# Design review: a minibinder against a deazaflavin-dependent oxidoreductase

The site on this bacterial nitroreductase-family deazaflavin-dependent oxidoreductase posed a problem of mixed chemistry. Tryptophan and tyrosine rings lay among charged side chains, many of them on loops, so a binder had to accommodate greasy and polar groups side by side.

Target sequence: MQERTVPQEPPYLYLTTTGRRSGRPHQIEIWFTTHEGRCFVISERAESADWVRNLRREPRVTISVGSRDAAPIAARARVLAAGRERALWDAVRARSVEKYGWGDGLVVEIEPSAER

Starting binder, 93 residues: SRRLVEEAIALVREYVRAKPRGRIAARLQEALRRLSAEDLLEVARFTRRNVSDPQERAAIRSFLKRVADRRLEEGRPEESRRIVAAADVILER

The predicted pose of the binder on its target:
Amino acid sequence: MQERTVPQEPPYLYLTTTGRRSGRPHQIEIWFTTHEGRCFVISERAESADWVRNLRREPRVTISVGSRDAAPIAARARVLAAGRERALWDAVRARSVEKYGWGDGLVVEIEPSAER
Amino acid sequence: SRRLVEEAIALVREYVRAKPRGRIAARLQEALRRLSAEDLLEVARFTRRNVSDPQERAAIRSFLKRVADRRLEEGRPEESRRIVAAADVILER
Repeated sequence: MQERTVPQEPPYLYLTTTGRRSGRPHQIEIWFTTHEGRCFVISERAESADWVRNLRREPRVTISVGSRDAAPIAARARVLAAGRERALWDAVRARSVEKYGWGDGLVVEIEPSAER
Repeated sequence: SRRLVEEAIALVREYVRAKPRGRIAARLQEALRRLSAEDLLEVARFTRRNVSDPQERAAIRSFLKRVADRRLEEGRPEESRRIVAAADVILER
């Protein structure tokens, strides 16, 4: 019952990665889910997406939840290993199917950084 | 058939507009399973022309690829390959 009363997640996350060649910020609008206090995004293009390539080179990212103007949150991104993290991989994809009807792709975890 | 294609296209439109999308996605997936590779190409071309959001395009392409996977499991690899090619039309500009 508790999960049914959780405030509704907005549909979009605004994820800023560092361009691996330019060094400049590169922001995208992307579907996301949450699980155990962390954000997850899914790449249909898997490793070929520019934003995935960017975050593999520089895993420190910034997210704004729900609006491009929302207060940016520093975070760290990593690509999940489907074989070693099967339970988490499957749970995130299932949650994305619940939210968007889709969950087919490479799963990327985005964990907000500790306070400083 | 013509009616099945029109139903699938109507569900693509509904999927794009819906909040939440899970039930519409399931209905769309079922409608797509009933289509031939030729009919799926028509749906892919409709999606390319009418759906601009990259996330929605990726989702609909994935639904077509699931149909291709099913055809492969049913022992129809040539049809499966045609459906994959159709799904990739969604990515064209």

All structures and binding effects described here were computed, not measured. A script chose the edits, and each variant was built on and compared with the current lead, the best design up to that point.

## D53→H

Binder loop residue D53 hydrogen-bonded to target Y12 and sat near the like-charged target E29. Versus the starting design, D53→H was predicted to bind better, and it became the current lead.

Histidine lay against target Y12 and E29 and hydrogen-bonded to the E29 backbone, so replacing repulsion with a polar contact probably helped. Elsewhere, binder Q55 gained a hydrogen bond to the target I42 backbone, binder E56 bonded to target Y12, and binder A58 met target W102. Binder A25 lost contact with target G101, and binder R61 lost its salt bridge to target E44.

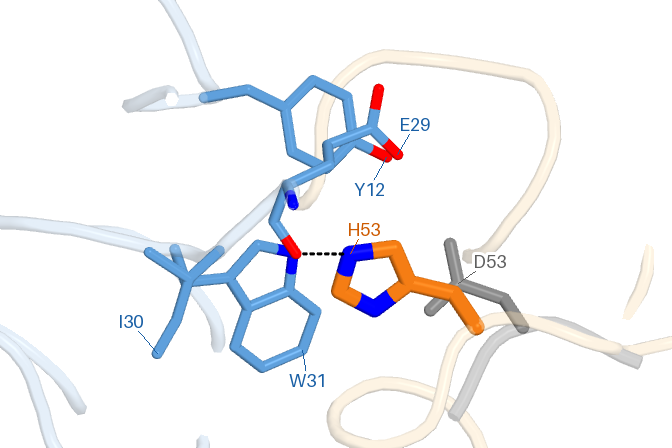
D53→H, with the old side chain gray, the new one orange, and target Y12, E29, I30 and W31 blue. Here and below, any dashes link polar atoms that lie close in one sampled model; the text goes by what most predictions agree on, which may be fewer bonds.

## R21→D

In the current lead, binder loop residue R21 only grazed target K99. The computed outcome of R21→D was a gain in binding, and the edit was carried forward.

Aspartate made only glancing contact with target K99 and Y100. A negative charge may have suited the nearby lysine better than a positive one, but the contacts alone did not explain the gain.

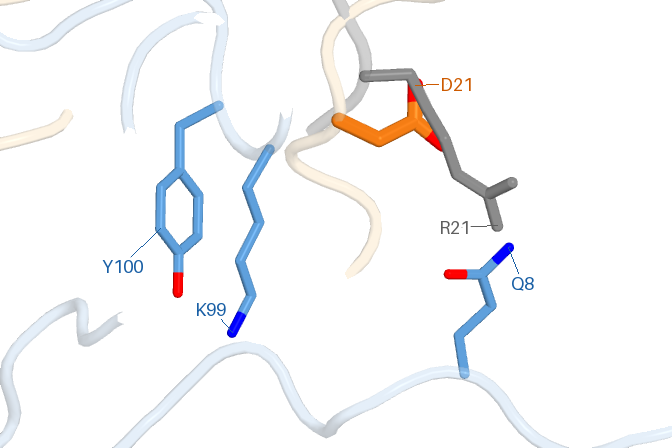
R21→D beside target Q8, K99 and Y100.

## P54→S

P54, in binder helix 4, brushed target E44. The modelled verdict on P54→S was that it mattered little, and proline stayed.

Serine hydrogen-bonded to target E44, and binder P20 came against target Y12. The new bond may have been worth little more than the bonds to water it replaced.

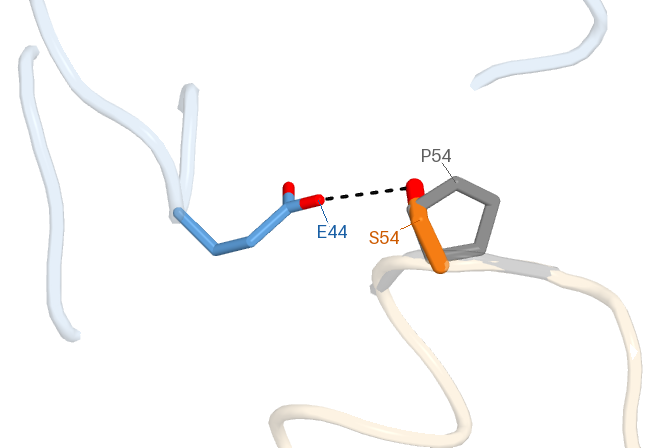
P54→S beside target E44.

## A59→Q

A59, in binder helix 4, rested against target W31 and W102. The prediction was that A59→Q, if made, would severely compromise binding, so it was dropped.

The glutamine could not be placed reliably. Most likely a methyl group fitted against the tryptophans where a longer, polar side chain had no room.

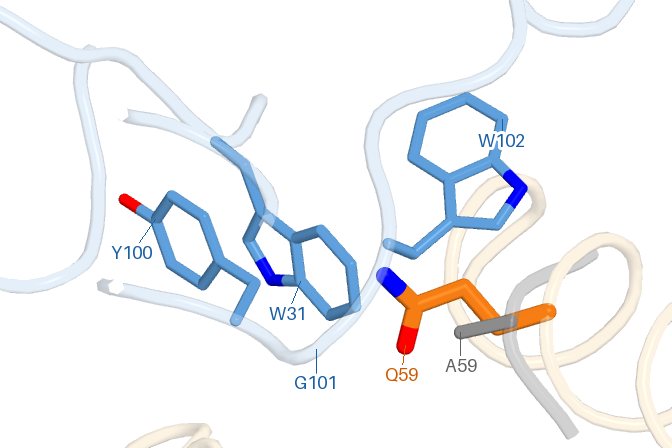
A59→Q with target W31, Y100, G101 and W102.

## Y15→R

Y15, in binder helix 1, leaned on target W31 and hydrogen-bonded to the target Y100 backbone. With Y15→R, predicted binding moved upward, and this variant became the current lead.

Arginine kept the backbone bond but gave up the ring contact. Binder H53 now touched target W31, while binder E56 lost its bond to target Y12. Arginine's flexible, charged donor may have served the backbone better than a tyrosine hydroxyl, though the neighboring shifts could also have contributed.

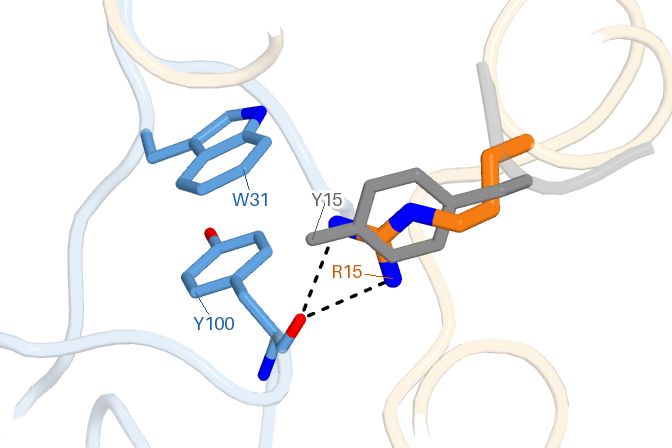
Y15→R with target W31 and Y100.

## H53→I

Binder loop residue H53 contacted target Y12, E29 and W31 and hydrogen-bonded to the E29 backbone. For this binder, H53→I was predicted to hinder binding greatly, and histidine was retained.

Isoleucine touched the same residues, but its side chain could not form the hydrogen bond. A new bond from the binder V16 backbone to target Y12 did not compensate. This suggested that histidine's polar ring supplied something that hydrophobic bulk could not.

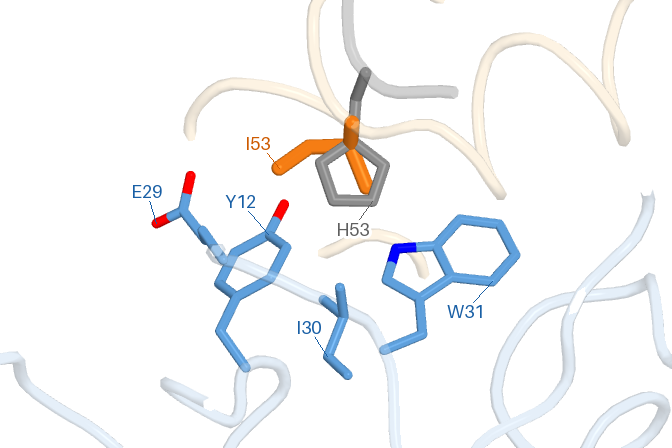
H53→I among target Y12, E29, I30 and W31.

## Q55→S

Q55, in binder helix 4, nestled against target I30, W31 and W102 and hydrogen-bonded to the backbones of target W31 and I42. Versus the current lead, Q55→S was predicted to bind far worse and was not kept.

Serine held on to target W31 alone, apparently too short to reach the rest. Binder A58 also lost target W102. Several contacts appeared without rescuing the variant: binder H53 gained a hydrogen bond to target E29, binder R61 paired with target E44, and binder F63 met target W102.

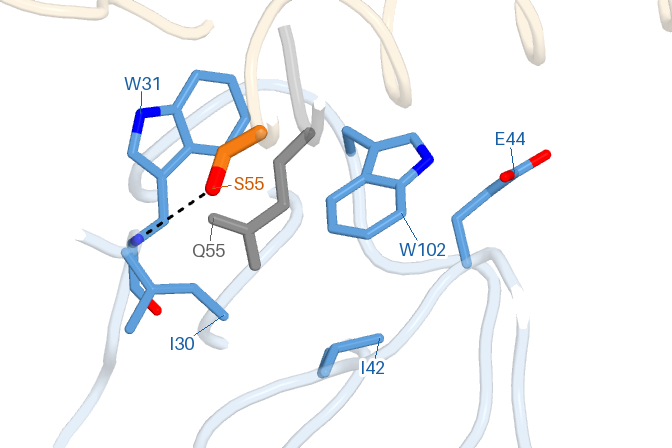
Q55→S with target I30, W31, I42, E44 and W102.

## P20→N

Binder loop residue P20 sat against target P11, W31 and Y100. The computed outcome of P20→N was a loss of binding, so the current lead stood.

Asparagine still touched target W31 and Y100 and added a hydrogen bond to target Y12, but lost target P11. Proline's nonpolar ring probably suited this cluster of rings better, and it may also have stiffened the loop.

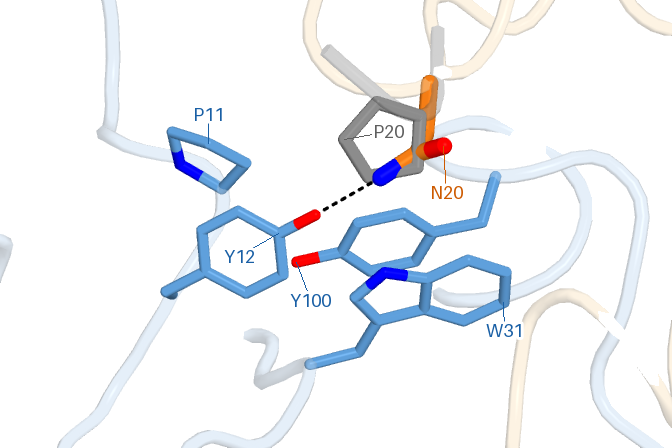
P20→N among target P11, Y12, W31 and Y100.

## R15→M

R15, in binder helix 1, hydrogen-bonded to the target Y100 backbone. The modelled verdict on R15→M was strongly detrimental, and arginine stayed.

Methionine found no lasting contact with the target. Binder P20 lost target W31, although binder E56 regained its bond to target Y12. Tyrosine and arginine could both donate a side-chain hydrogen bond, and methionine's inability to do so was the likely cause.

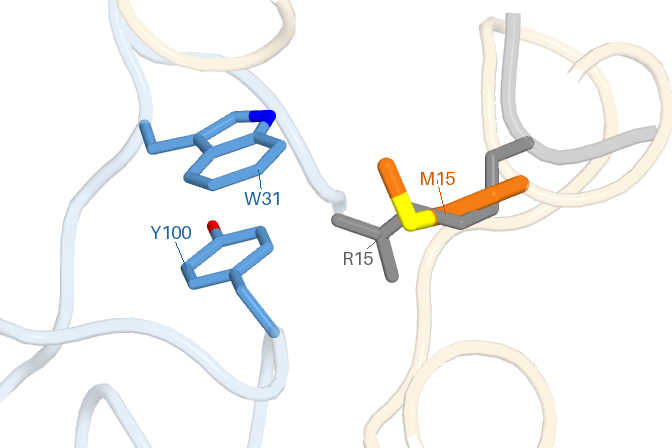
R15→M with target W31 and Y100.

## R23→K

R23, in binder helix 2, made only marginal contact with target Q8. Making R23→K was expected to leave binding essentially untouched, and the edit was not adopted.

Lysine kept the charge but had no consistent target partner. The arginine's faint contact had probably contributed little.

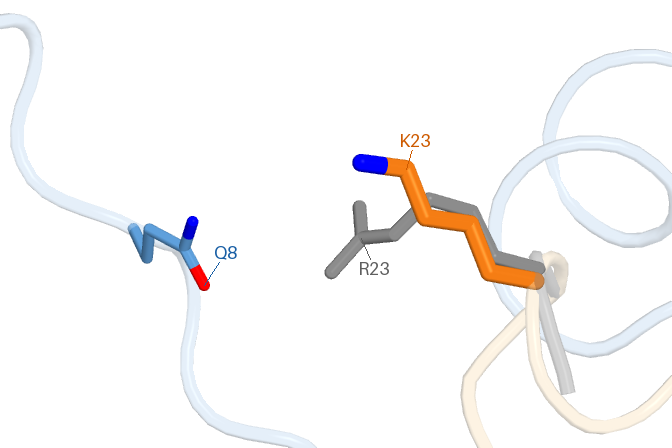
R23→K near target Q8.

## Q55→F

Binder Q55 linked helix 4 to the backbones of target W31 and I42 while touching target I30, W31 and W102. With Q55→F, predicted binding went sharply downward, and glutamine was retained.

No dependable placement emerged for phenylalanine, so its contacts were unknown. A rigid ring could not have reproduced the amide's hydrogen bonds and may have been too large for the space.

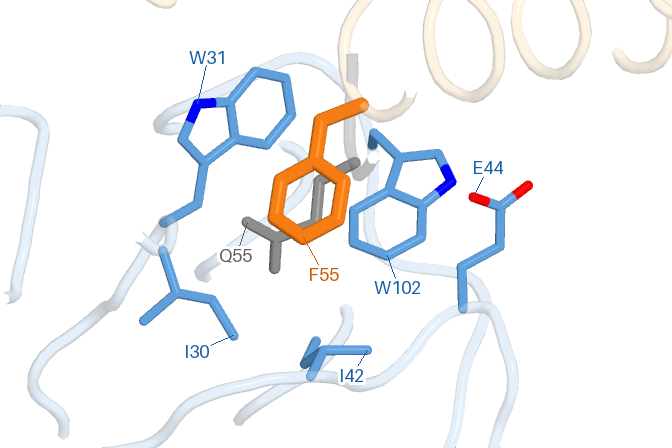
Q55→F with target I30, W31, I42, E44 and W102.

## F63→W

F63, in binder helix 4, lay over target G101. For this binder, F63→W was computed to be about neutral for binding, so phenylalanine stayed.

Tryptophan kept that contact and added a hydrogen bond to the target G101 backbone. The position seemed to accept either aromatic ring, with the extra bond perhaps offset by the cost of removing water from the polar groups.

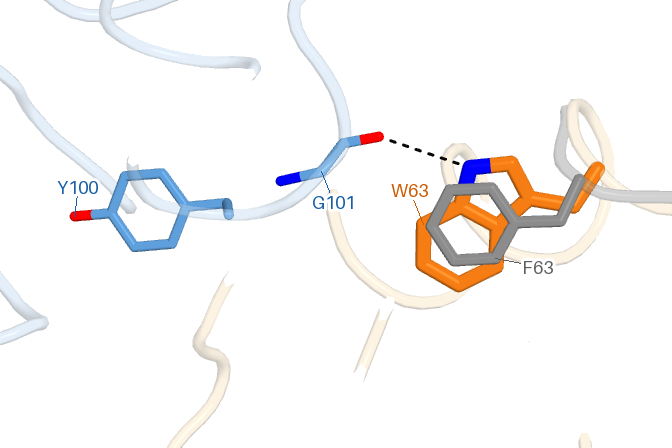
F63→W beside target Y100 and G101.

## E56→R

E56, in binder helix 4, rested on target W31. Versus the current lead, E56→R was predicted to bind much worse and was discarded.

Arginine still touched target W31 and hydrogen-bonded to target Y12, while binder S62 gained a bond to target W102. However, binder H53 lost its contact with target W31. The longer, oppositely charged side chain may have disturbed the fit around that tryptophan by more than the added bonds repaid.

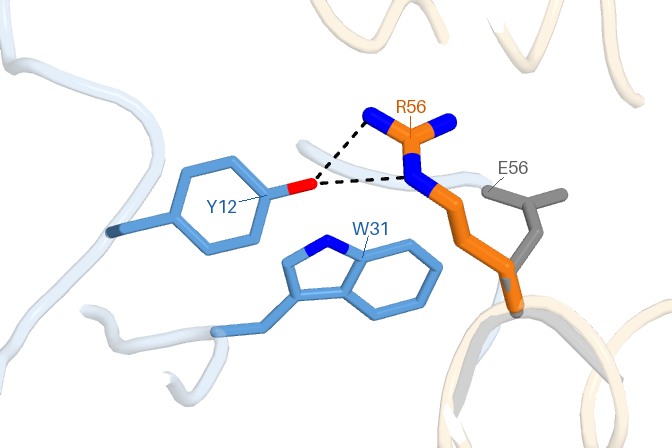
E56→R with target Y12 and W31.

## A26→K

A26, in binder helix 2, had no persistent contact with the target. The computed outcome of A26→K was no real change in binding, and alanine remained.

Lysine found no regular partner either, consistent with a position outside the interface where added length and charge mattered little.

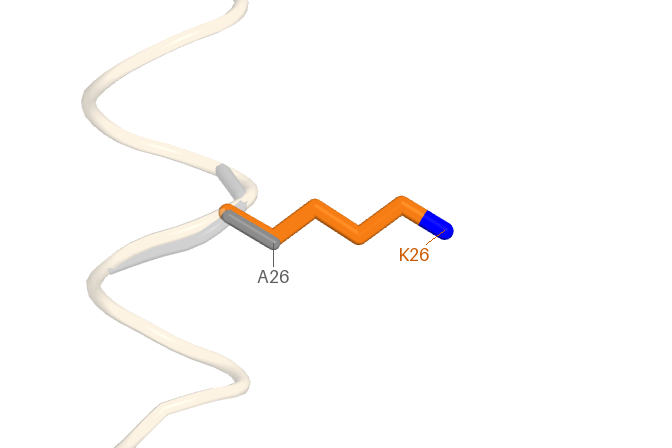
A26→K, with no target residue near enough to be drawn.

## E56→D

E56, in binder helix 4, had target W31 as its partner, and E56→D shortened it by one methylene group. The modelled verdict was highly detrimental, so glutamate stayed.

Aspartate also touched target W31, leaving the loss unexplained by the contacts. Taken with the arginine variant, it suggested that the position needed glutamate's particular reach, possibly together with its charge. Negative charge alone was not enough.

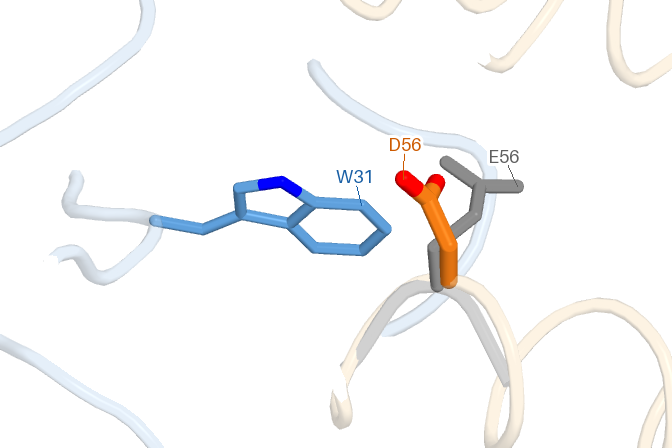
E56→D beside target W31.

## Q55→N

Binder Q55, in helix 4, reached target I30, W31, I42 and W102, and Q55→N kept its amide on a shorter stem. That edit was expected to compromise binding and was not carried forward.

Asparagine retained the contact and backbone bond with target W31 but lost the other partners, while binder R61 formed a salt bridge with target E44. The penalty was milder than with serine or phenylalanine. Together, these variants implied that both the amide and the length to position it mattered.

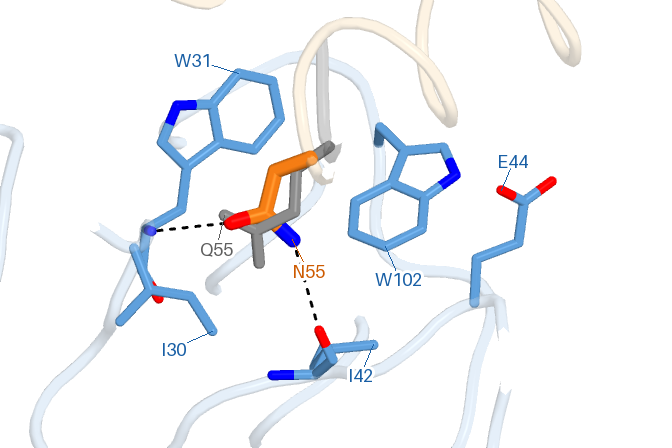
Q55→N with target I30, W31, I42, E44 and W102.

## Y15→R/R21→D/D53→H

The best design overall carried Y15→R/R21→D/D53→H. It was predicted to bind far better than the starting design, and its interface was modelled with confidence.

Final binder sequence: SRRLVEEAIALVRERVRAKPDGRIAARLQEALRRLSAEDLLEVARFTRRNVSHPQERAAIRSFLKRVADRRLEEGRPEESRRIVAAADVILER

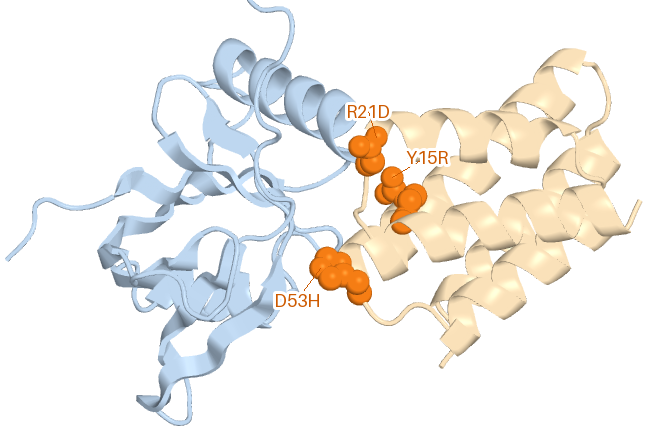
The whole final complex, with the target pale blue, the binder pale orange and the side chains changed by Y15→R/R21→D/D53→H as orange spheres.

## What the predictions favored

The predictions favored a binder that fitted closely around target W31 and W102 and hydrogen-bonded to the nearby target backbone. On the binder, that meant a long donor at position 15, best arginine, for target Y100; histidine at 53 for target E29; and glutamine at 55 for target W31 and I42. The fit against the rings was best served by binder P20, a small A59 and a full-length E56. Aspartate was preferred to arginine at binder position 21, near target K99.

Other contacts completed the modelled interface but were never edited, so their importance remained unknown. Binder G22 bonded backbone to backbone with target K99, binder A58 touched target E44 and W102, and binder S62 and R66 engaged target D104 through a hydrogen bond and a salt bridge. Binder positions 23, 26, 54 and 63 each tolerated the one substitution tried.

The predictions argued against an acidic or purely hydrophobic side chain at binder position 53, loss of the donor at 15, a shorter or aromatic residue at 55, shortening or charge reversal at 56, asparagine at 20, and added bulk at 59. A new hydrogen bond was not in itself a sign of progress, since several appeared in variants whose predicted binding was unchanged or worse.